Student: The target is a DUF6508 domain-containing protein from Peptoniphilus: MYESLTKYLDVFKEDGYGRWIIDEKEVHFPYVNYDEAVRNFLGDVMAFVDAHEEMDLKRYSLILEDLGIEMSTEAMAEADPEVLDGQAVMALIVASMRGERFCDGFLLRLLNEGCVVKWLKRLKEIDGNERASNRRTI

The starting nanobody, numbered sequentially like the target, is: EVQLQESGGGLVQAGGSLRLSCAASGSLFRFSQMGWYRQAPGKQREVVAVITLDGTELYVDSVKGRFTISRDNAKNTVYLQMNSLKPEDTAVYYCNVRPAGNKGYGEWGKGTLVTVSS

Backbone model:
């Protein structure tokens, strides 16, 4: 179910997700320029959300609120993915992406701390458990 | 609303040091970026150094190795340690904070003058 996203476990490294841009000649505040692999991942997250309307992931903030997870890098990083289902983990991933639109470096922190990789590992575990359950005999 | 109070500016000879302080009227955890900007007479305000919520320190090339940004969350204060000062560093230095969840310009201090004589 999650293979279009969990494939990034083979791509994501411990570093190199993006770089901060700061330049005294720019009229903009500092921002993050994300690497191509991260941009491709975000595109695949959006495609997943569009293909799985039943998961209601456009309401990711309500999903996190119902779980008592504040939309902050600290609270999201502290959430234990082992007790979360696929919808909850996907809400964390979508929230990490959307957080960057409001707070420069939101996604970069979660990537650098290994949170996104941890969430992808949980999704892969969920896929493995569902395949094992579906193959049970008798 | 946050209020920012800058201090530590003054006159210093080239090669000298100054430490700027910016006290915020609330917790620093509300800000995604906190930083120092400067404006020389007749020029645009330019970024100098920024510290992000996760503690990443960002510096423009002209100050790398000479300036250090830091914060003290217990005092709700952001600092700029300025070493090896040059006449080109002469400017009004402004503190800025940007609230988390807001990519606007945020809140600005009134500025503190730094004059570096040769």
């Amino acid at each position: 179910m999650y293979e279009s996203l969990t494939k990034y476990l083979d791509v994501f490294k411990e570093d190199g997700y993006g770089r901060w841009i700061i330049d005294e000649k720019e009229v903009h505040f500092p921002y993050v320029n994300y690497d191509e692999a991260v941009r491709n991942f975000l595109g695949d997250v959006m495609a997943f959300v569009d293909a799985h309307e039943e998961m209601d992931l456009k309401r990711y903030s309500l999903i996190l609120e119902d779980l008592g997870i504040e939309m902050s890098t600290e609270a999201m990083a502290e959430a234990d993915p082992e007790v979360l289902d696929g919808q909850a983990v996907m809400a964390l991933i979508v929230a990490s992406m959307r957080g960057e639109r409001f707070c420069d470096g939101f996604l970069l922190r979660l990537l650098n701390e290994g949170c996104v990789v941890k969430w992808l590992k949980r999704l892969k575990e969920i896929d493995g458990n569902e395949r094992a359950s579906n193959r049970r005999t008798i | 609303e946050v209020q920012l109070q800058e201090s530590g500016g003054g006159l210093v000879q080239a090669g000298g040091s100054l430490r700027l302080s910016c006290a915020a009227s609330g917790s620093l955890f509300r800000f995604s970026q906190m930083g120092w900007y400067r404006q020389a007479p007749g020029k645009q305000r330019e970024v100098v150094a920024v510290i992000t919520l996760d503690g990443t320190e960002l510096y423009v090339d002209s100050v790398k190795g000479r300036f250090t940004i830091s914060r003290d969350n217990a005092k709700n204060t952001v600092y700029l340690q300025m070493n090896s000062l040059k006449p080109e560093d002469t400017a009004v230095y402004y503190c800025n904070v940007r609230p988390a969840g807001n990519k606007g310009y945020g809140e600005w201090g009134k500025g503190t003058l730094v004059t570096v004589s040769s």

Tutor: Every structure and binding effect here is a computer prediction, not a measurement.

Student: What happens with Gln33→Ser in the binder's CDR1 and Gly104→Asp in its CDR3?

Tutor: Predicted affinity falls sharply, so the starting design remains the parent. Gln33 hydrogen-bonds to the backbone of target Pro30, while Gly104 only grazes target Phe29. Serine is probably too short to keep that bond, but the variant has no reliable modelled complex, and neither swap can be singled out.

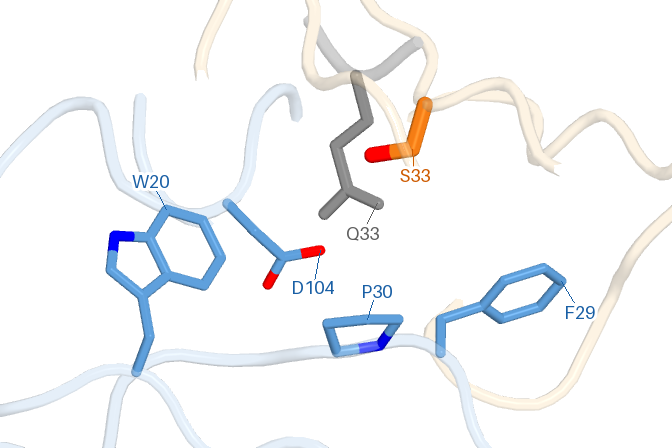
Gln33→Ser, with the old side chain gray, the new one orange, and target Trp20, Phe29, Pro30 and Asp104 blue. Only one of the repeated predictions is pictured each time, with dashes for its possible hydrogen bonds; a bond that most other predictions lack is treated as absent in the text.

Student: And Gln33→Phe with Gly101→Leu in CDR3?

Tutor: That ranks far lower, with no convincing placement on the target. Phenylalanine's side chain cannot make glutamine's hydrogen bond. In the parent, Gly101 bonds backbone to backbone with target Phe102, and leucine may disfavor the loop shape this requires.

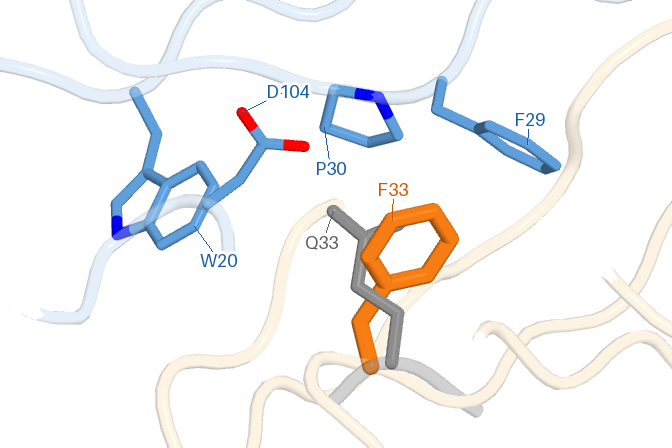
Gln33→Phe near target Trp20, Phe29, Pro30 and Asp104.

Student: What about Leu58→Arg and Tyr59→Asp in CDR2?

Tutor: The variant comes out far behind in the prediction. Leu58 rests against target Trp20, Ile22 and Pro30, and Tyr59 brushes Ile22. The new contacts are uncertain, but charged groups probably suit this hydrophobic patch poorly.

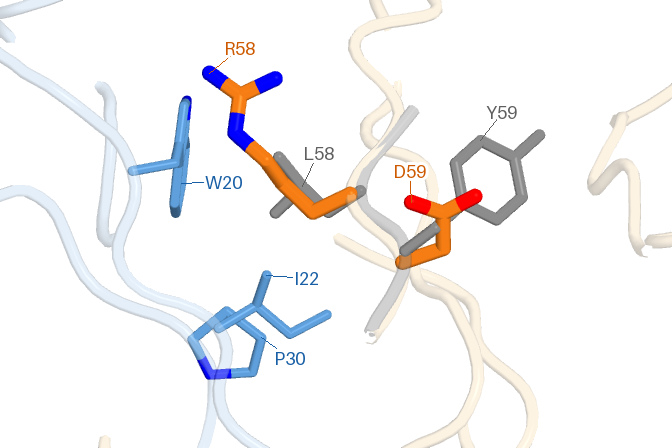
Leu58→Arg and Tyr59→Asp, laid onto the parent's pose, with target Trp20, Ile22 and Pro30.

Student: How does Leu58→Val fare?

Tutor: It ranks higher and becomes the parent. The smaller hydrophobic side chain keeps target Trp20 and Pro30 but lets go of Ile22, and the binder shifts. Its Gln33 trades the backbone bond to target Pro30 for one to target Asp104, and now touches Phe29 and Cys103. Binder Tyr37 leaves target Phe29, while binder Glu46 moves away from the similarly negative target Glu24. The gain may come from this rearrangement more than from valine's own contacts.

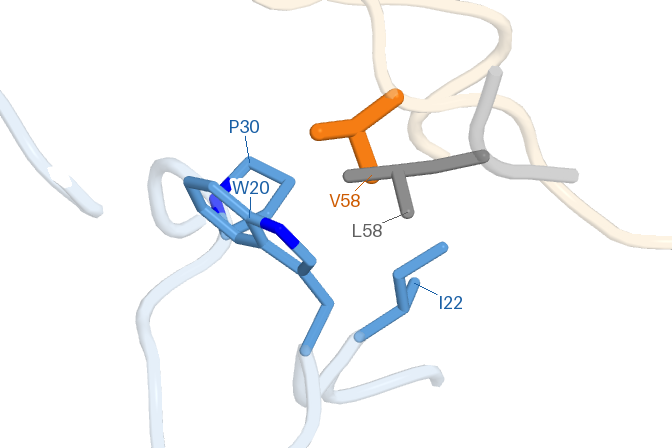
Leu58→Val beside target Trp20, Ile22 and Pro30.

Student: What do Thr56→Tyr in CDR2 and Tyr105→Gln in CDR3 do?

Tutor: Predicted affinity falls steeply, and neither is kept. In the parent, Thr56 lies against target Trp20 and Tyr105 against target His28. The first swap might cause crowding and the second cost aromatic packing, but there is no trustworthy pose to check either idea.

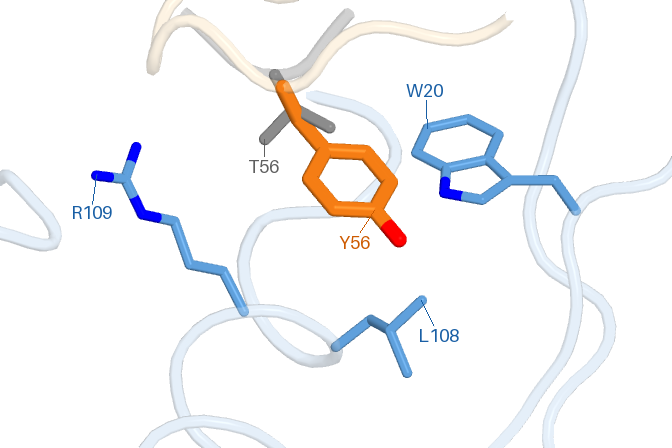
Thr56→Tyr with target Trp20, Leu108 and Arg109.

Student: And Gln33→Thr alone?

Tutor: It ranks far lower, and its position on the target is unresolved. The parent's Gln33 touches target Phe29 and Cys103 and hydrogen-bonds to target Asp104, including its backbone. Threonine is polar too, but shorter and branched, which suggests that glutamine's reach matters.

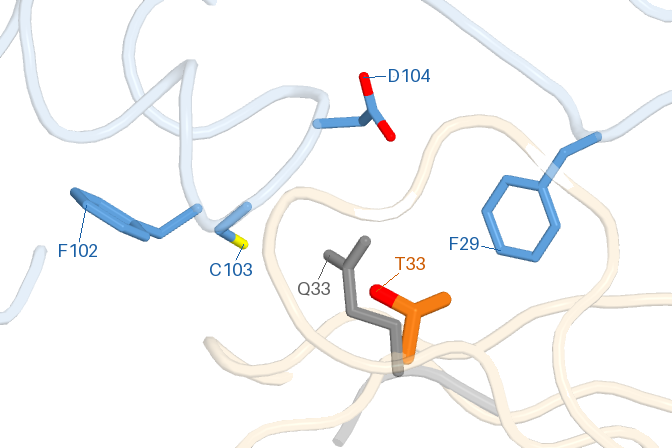
Gln33→Thr among target Phe29, Phe102, Cys103 and Asp104.

Student: What about Val50→Ser in CDR2 with Ala100→Leu in CDR3?

Tutor: The pair comes out well behind in the prediction, without a dependable complex. Val50 sits against target Phe29 and Pro30, and Ala100 against target Phe102. Serine would give up hydrophobic contact and leucine would add bulk, so either could be responsible.

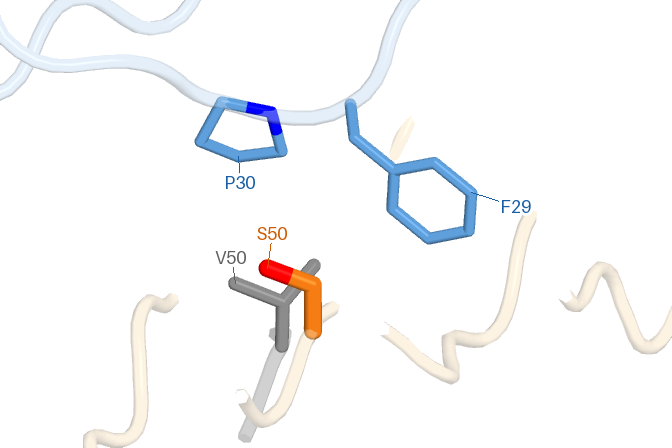
Val50→Ser next to target Phe29 and Pro30.

Student: How about Ser32→Arg in CDR1 with Gly104→Asp in CDR3?

Tutor: Predicted affinity rises, and both swaps pass into the parent. Ser32 has no lasting contact, whereas arginine lies along target Phe102, Cys103 and Asp104, forming a salt bridge and a backbone-to-backbone hydrogen bond with that aspartate. The binder's own residue 104 goes from no stable contact to just brushing target Phe29.

Elsewhere, binder Gln33 regains its bond to target Pro30, giving up Cys103 and the Asp104 backbone. Binder Thr52 gains target Asp104 and Val58 gains target Ile22, while Val50 loses target Phe29. Arginine looks the likelier contributor, though this pair alone cannot establish that.

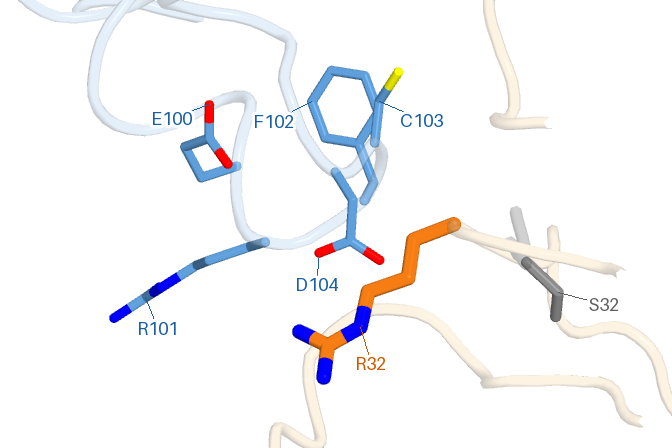
Ser32→Arg, with the old binder laid onto the new pose, beside target Glu100, Arg101, Phe102, Cys103 and Asp104.

Student: What does Asp104→Ser in the binder do?

Tutor: It ranks about level, so the parent keeps aspartate. The faint touch on target Phe29 disappears at no evident cost, which supports Arg32 as the main source of the preceding gain.

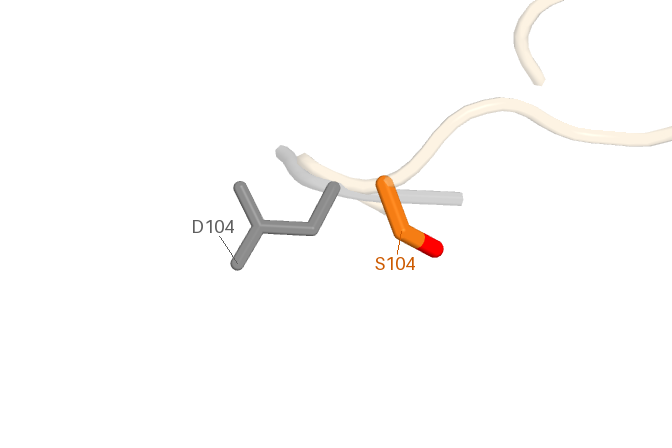
Asp104→Ser in the binder, with no target residue close enough to draw.

Student: And Ala100→Met?

Tutor: Predicted affinity is essentially unchanged, and alanine stays. Both side chains contact target Phe102, although with methionine, binder Arg32 loses target Cys103. A longer, flexible side chain evidently fits here, so size alone is a weak explanation for the earlier result involving leucine.

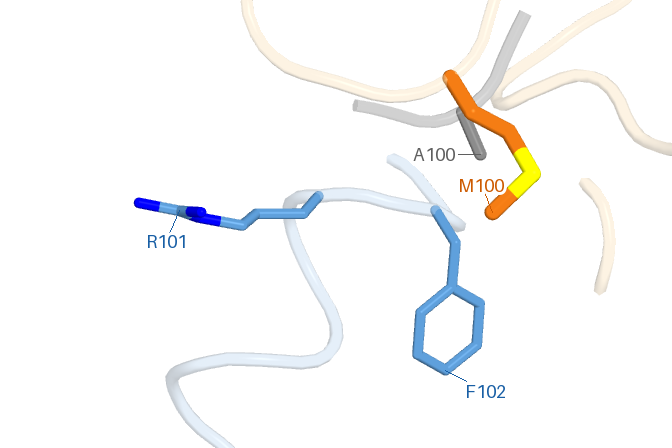
Ala100→Met by target Arg101 and Phe102.

Student: What about Leu53→Asp in CDR2 with Ala100→His?

Tutor: This variant ranks much lower and cannot be placed reliably. The parent's Leu53 contacts target Cys103, next to the Phe102 that binder Ala100 touches. Aspartate may be costly to bury against that nonpolar surface, or histidine's ring may fit poorly.

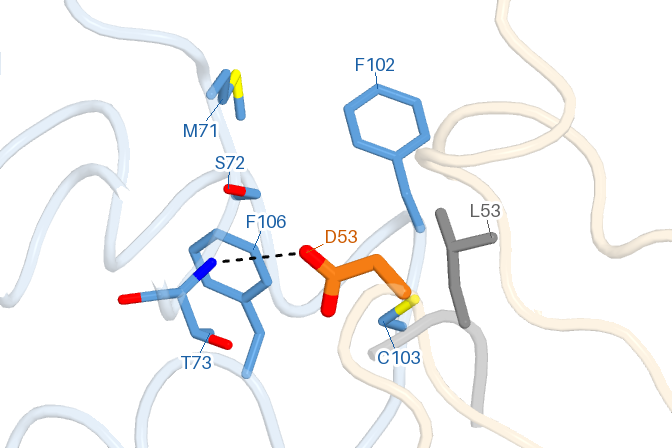
Leu53→Asp with target Met71, Ser72, Thr73, Phe102, Cys103 and Phe106.

Student: And Leu53→Trp with Ala100→Tyr?

Tutor: The prediction puts it far behind, again without a clear binding arrangement. Large, rigid rings may not fit where leucine and alanine meet target Cys103 and Phe102. Both positions change together, so the cause remains open.

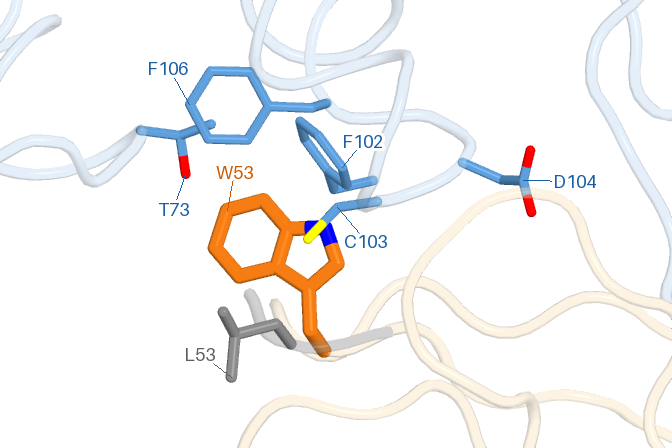
Leu53→Trp with target Thr73, Phe102, Cys103, Asp104 and Phe106.

Student: What happens with Val50→Arg?

Tutor: Predicted affinity falls a long way. Val50 makes a compact nonpolar contact with target Pro30, where a long, charged side chain probably lacks room or a partner. No credible complex emerges for arginine.

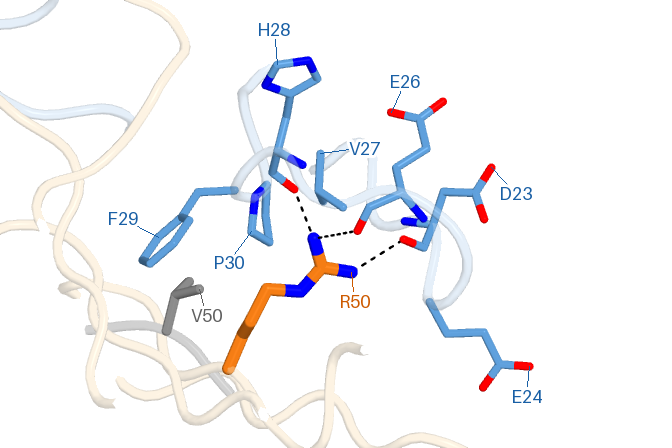
Val50→Arg near the target loop that includes Asp23, Glu24, His28, Phe29 and Pro30.

Student: And Thr52→Ile in CDR2?

Tutor: It ranks far lower, leaving no reliable pose. Thr52 contacts target Trp20 and Asp104. A small side chain with both a methyl and a hydroxyl may suit those mixed neighbors better than the larger, wholly nonpolar isoleucine.

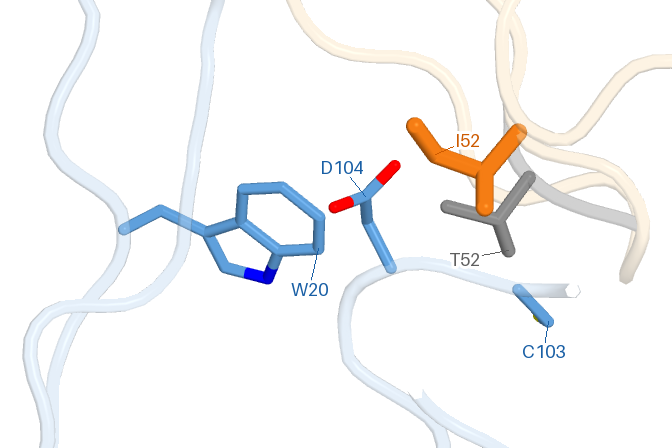
Thr52→Ile beside target Trp20, Cys103 and Asp104.

Student: What about Val58→Leu with Lys103→Glu in CDR3?

Tutor: The pair comes out ahead in the prediction and is kept. The restored leucine holds target Trp20 but loses Ile22, and binder Tyr37 regains target Phe29. Neither lysine nor glutamate at 103 makes a persistent contact. These contacts don't readily explain the gain, and neither swap can take the credit. Since valine ranks higher in the starting design, the preference at 58 may depend on context, or glutamate may help indirectly.

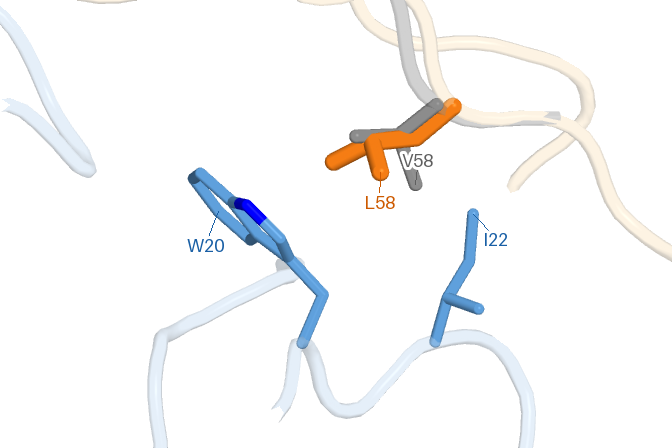
Val58→Leu against target Trp20 and Ile22.

Student: Which design is best overall?

Tutor: That last variant, which ranks far higher than the start and has a confidently predicted interface: EVQLQESGGGLVQAGGSLRLSCAASGSLFRFRQMGWYRQAPGKQREVVAVITLDGTELYVDSVKGRFTISRDNAKNTVYLQMNSLKPEDTAVYYCNVRPAGNEDYGEWGKGTLVTVSS

It carries Ser32→Arg, Lys103→Glu and Gly104→Asp, with position 58 back at leucine.

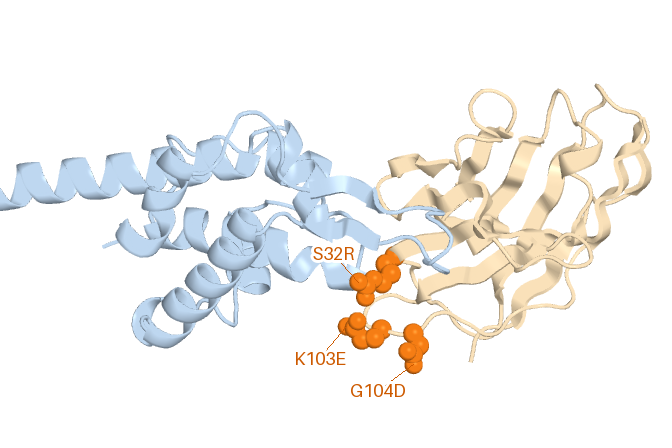
The whole final complex, with the target pale blue, the binder pale orange and the side chains that differ from the start as orange spheres.

Student: So what does this target want from a binder?

Tutor: The predictions favor long polar side chains around target Asp104. In the final model, binder Arg32 and Arg98 form salt bridges with it, and Gln33 hydrogen-bonds to both it and the target's Pro30 backbone. Binder Asp54 also pairs with target Arg109, and Gly101 bonds to the backbone of target Arg101, though neither is tested alone.

They also favor modest hydrophobic side chains: binder Val50 on target Pro30, leucine or valine at 58 on target Trp20, and probably Leu53 on target Cys103. Threonine suits position 52, and alanine or methionine serves at 100. Binder Tyr37, Tyr105 and Trp108 gather around target Phe29, while framework Val47 and Val60 cover target Ile22. Binder positions 103 and 104 make little direct contact.

The predictions argue against shortening Gln33, putting arginine at 50 or putting isoleucine at 52. Less certainly, because the evidence comes from paired swaps, they disfavor charge at 53 or 58 and large rings at 33, 53, 56 or 100.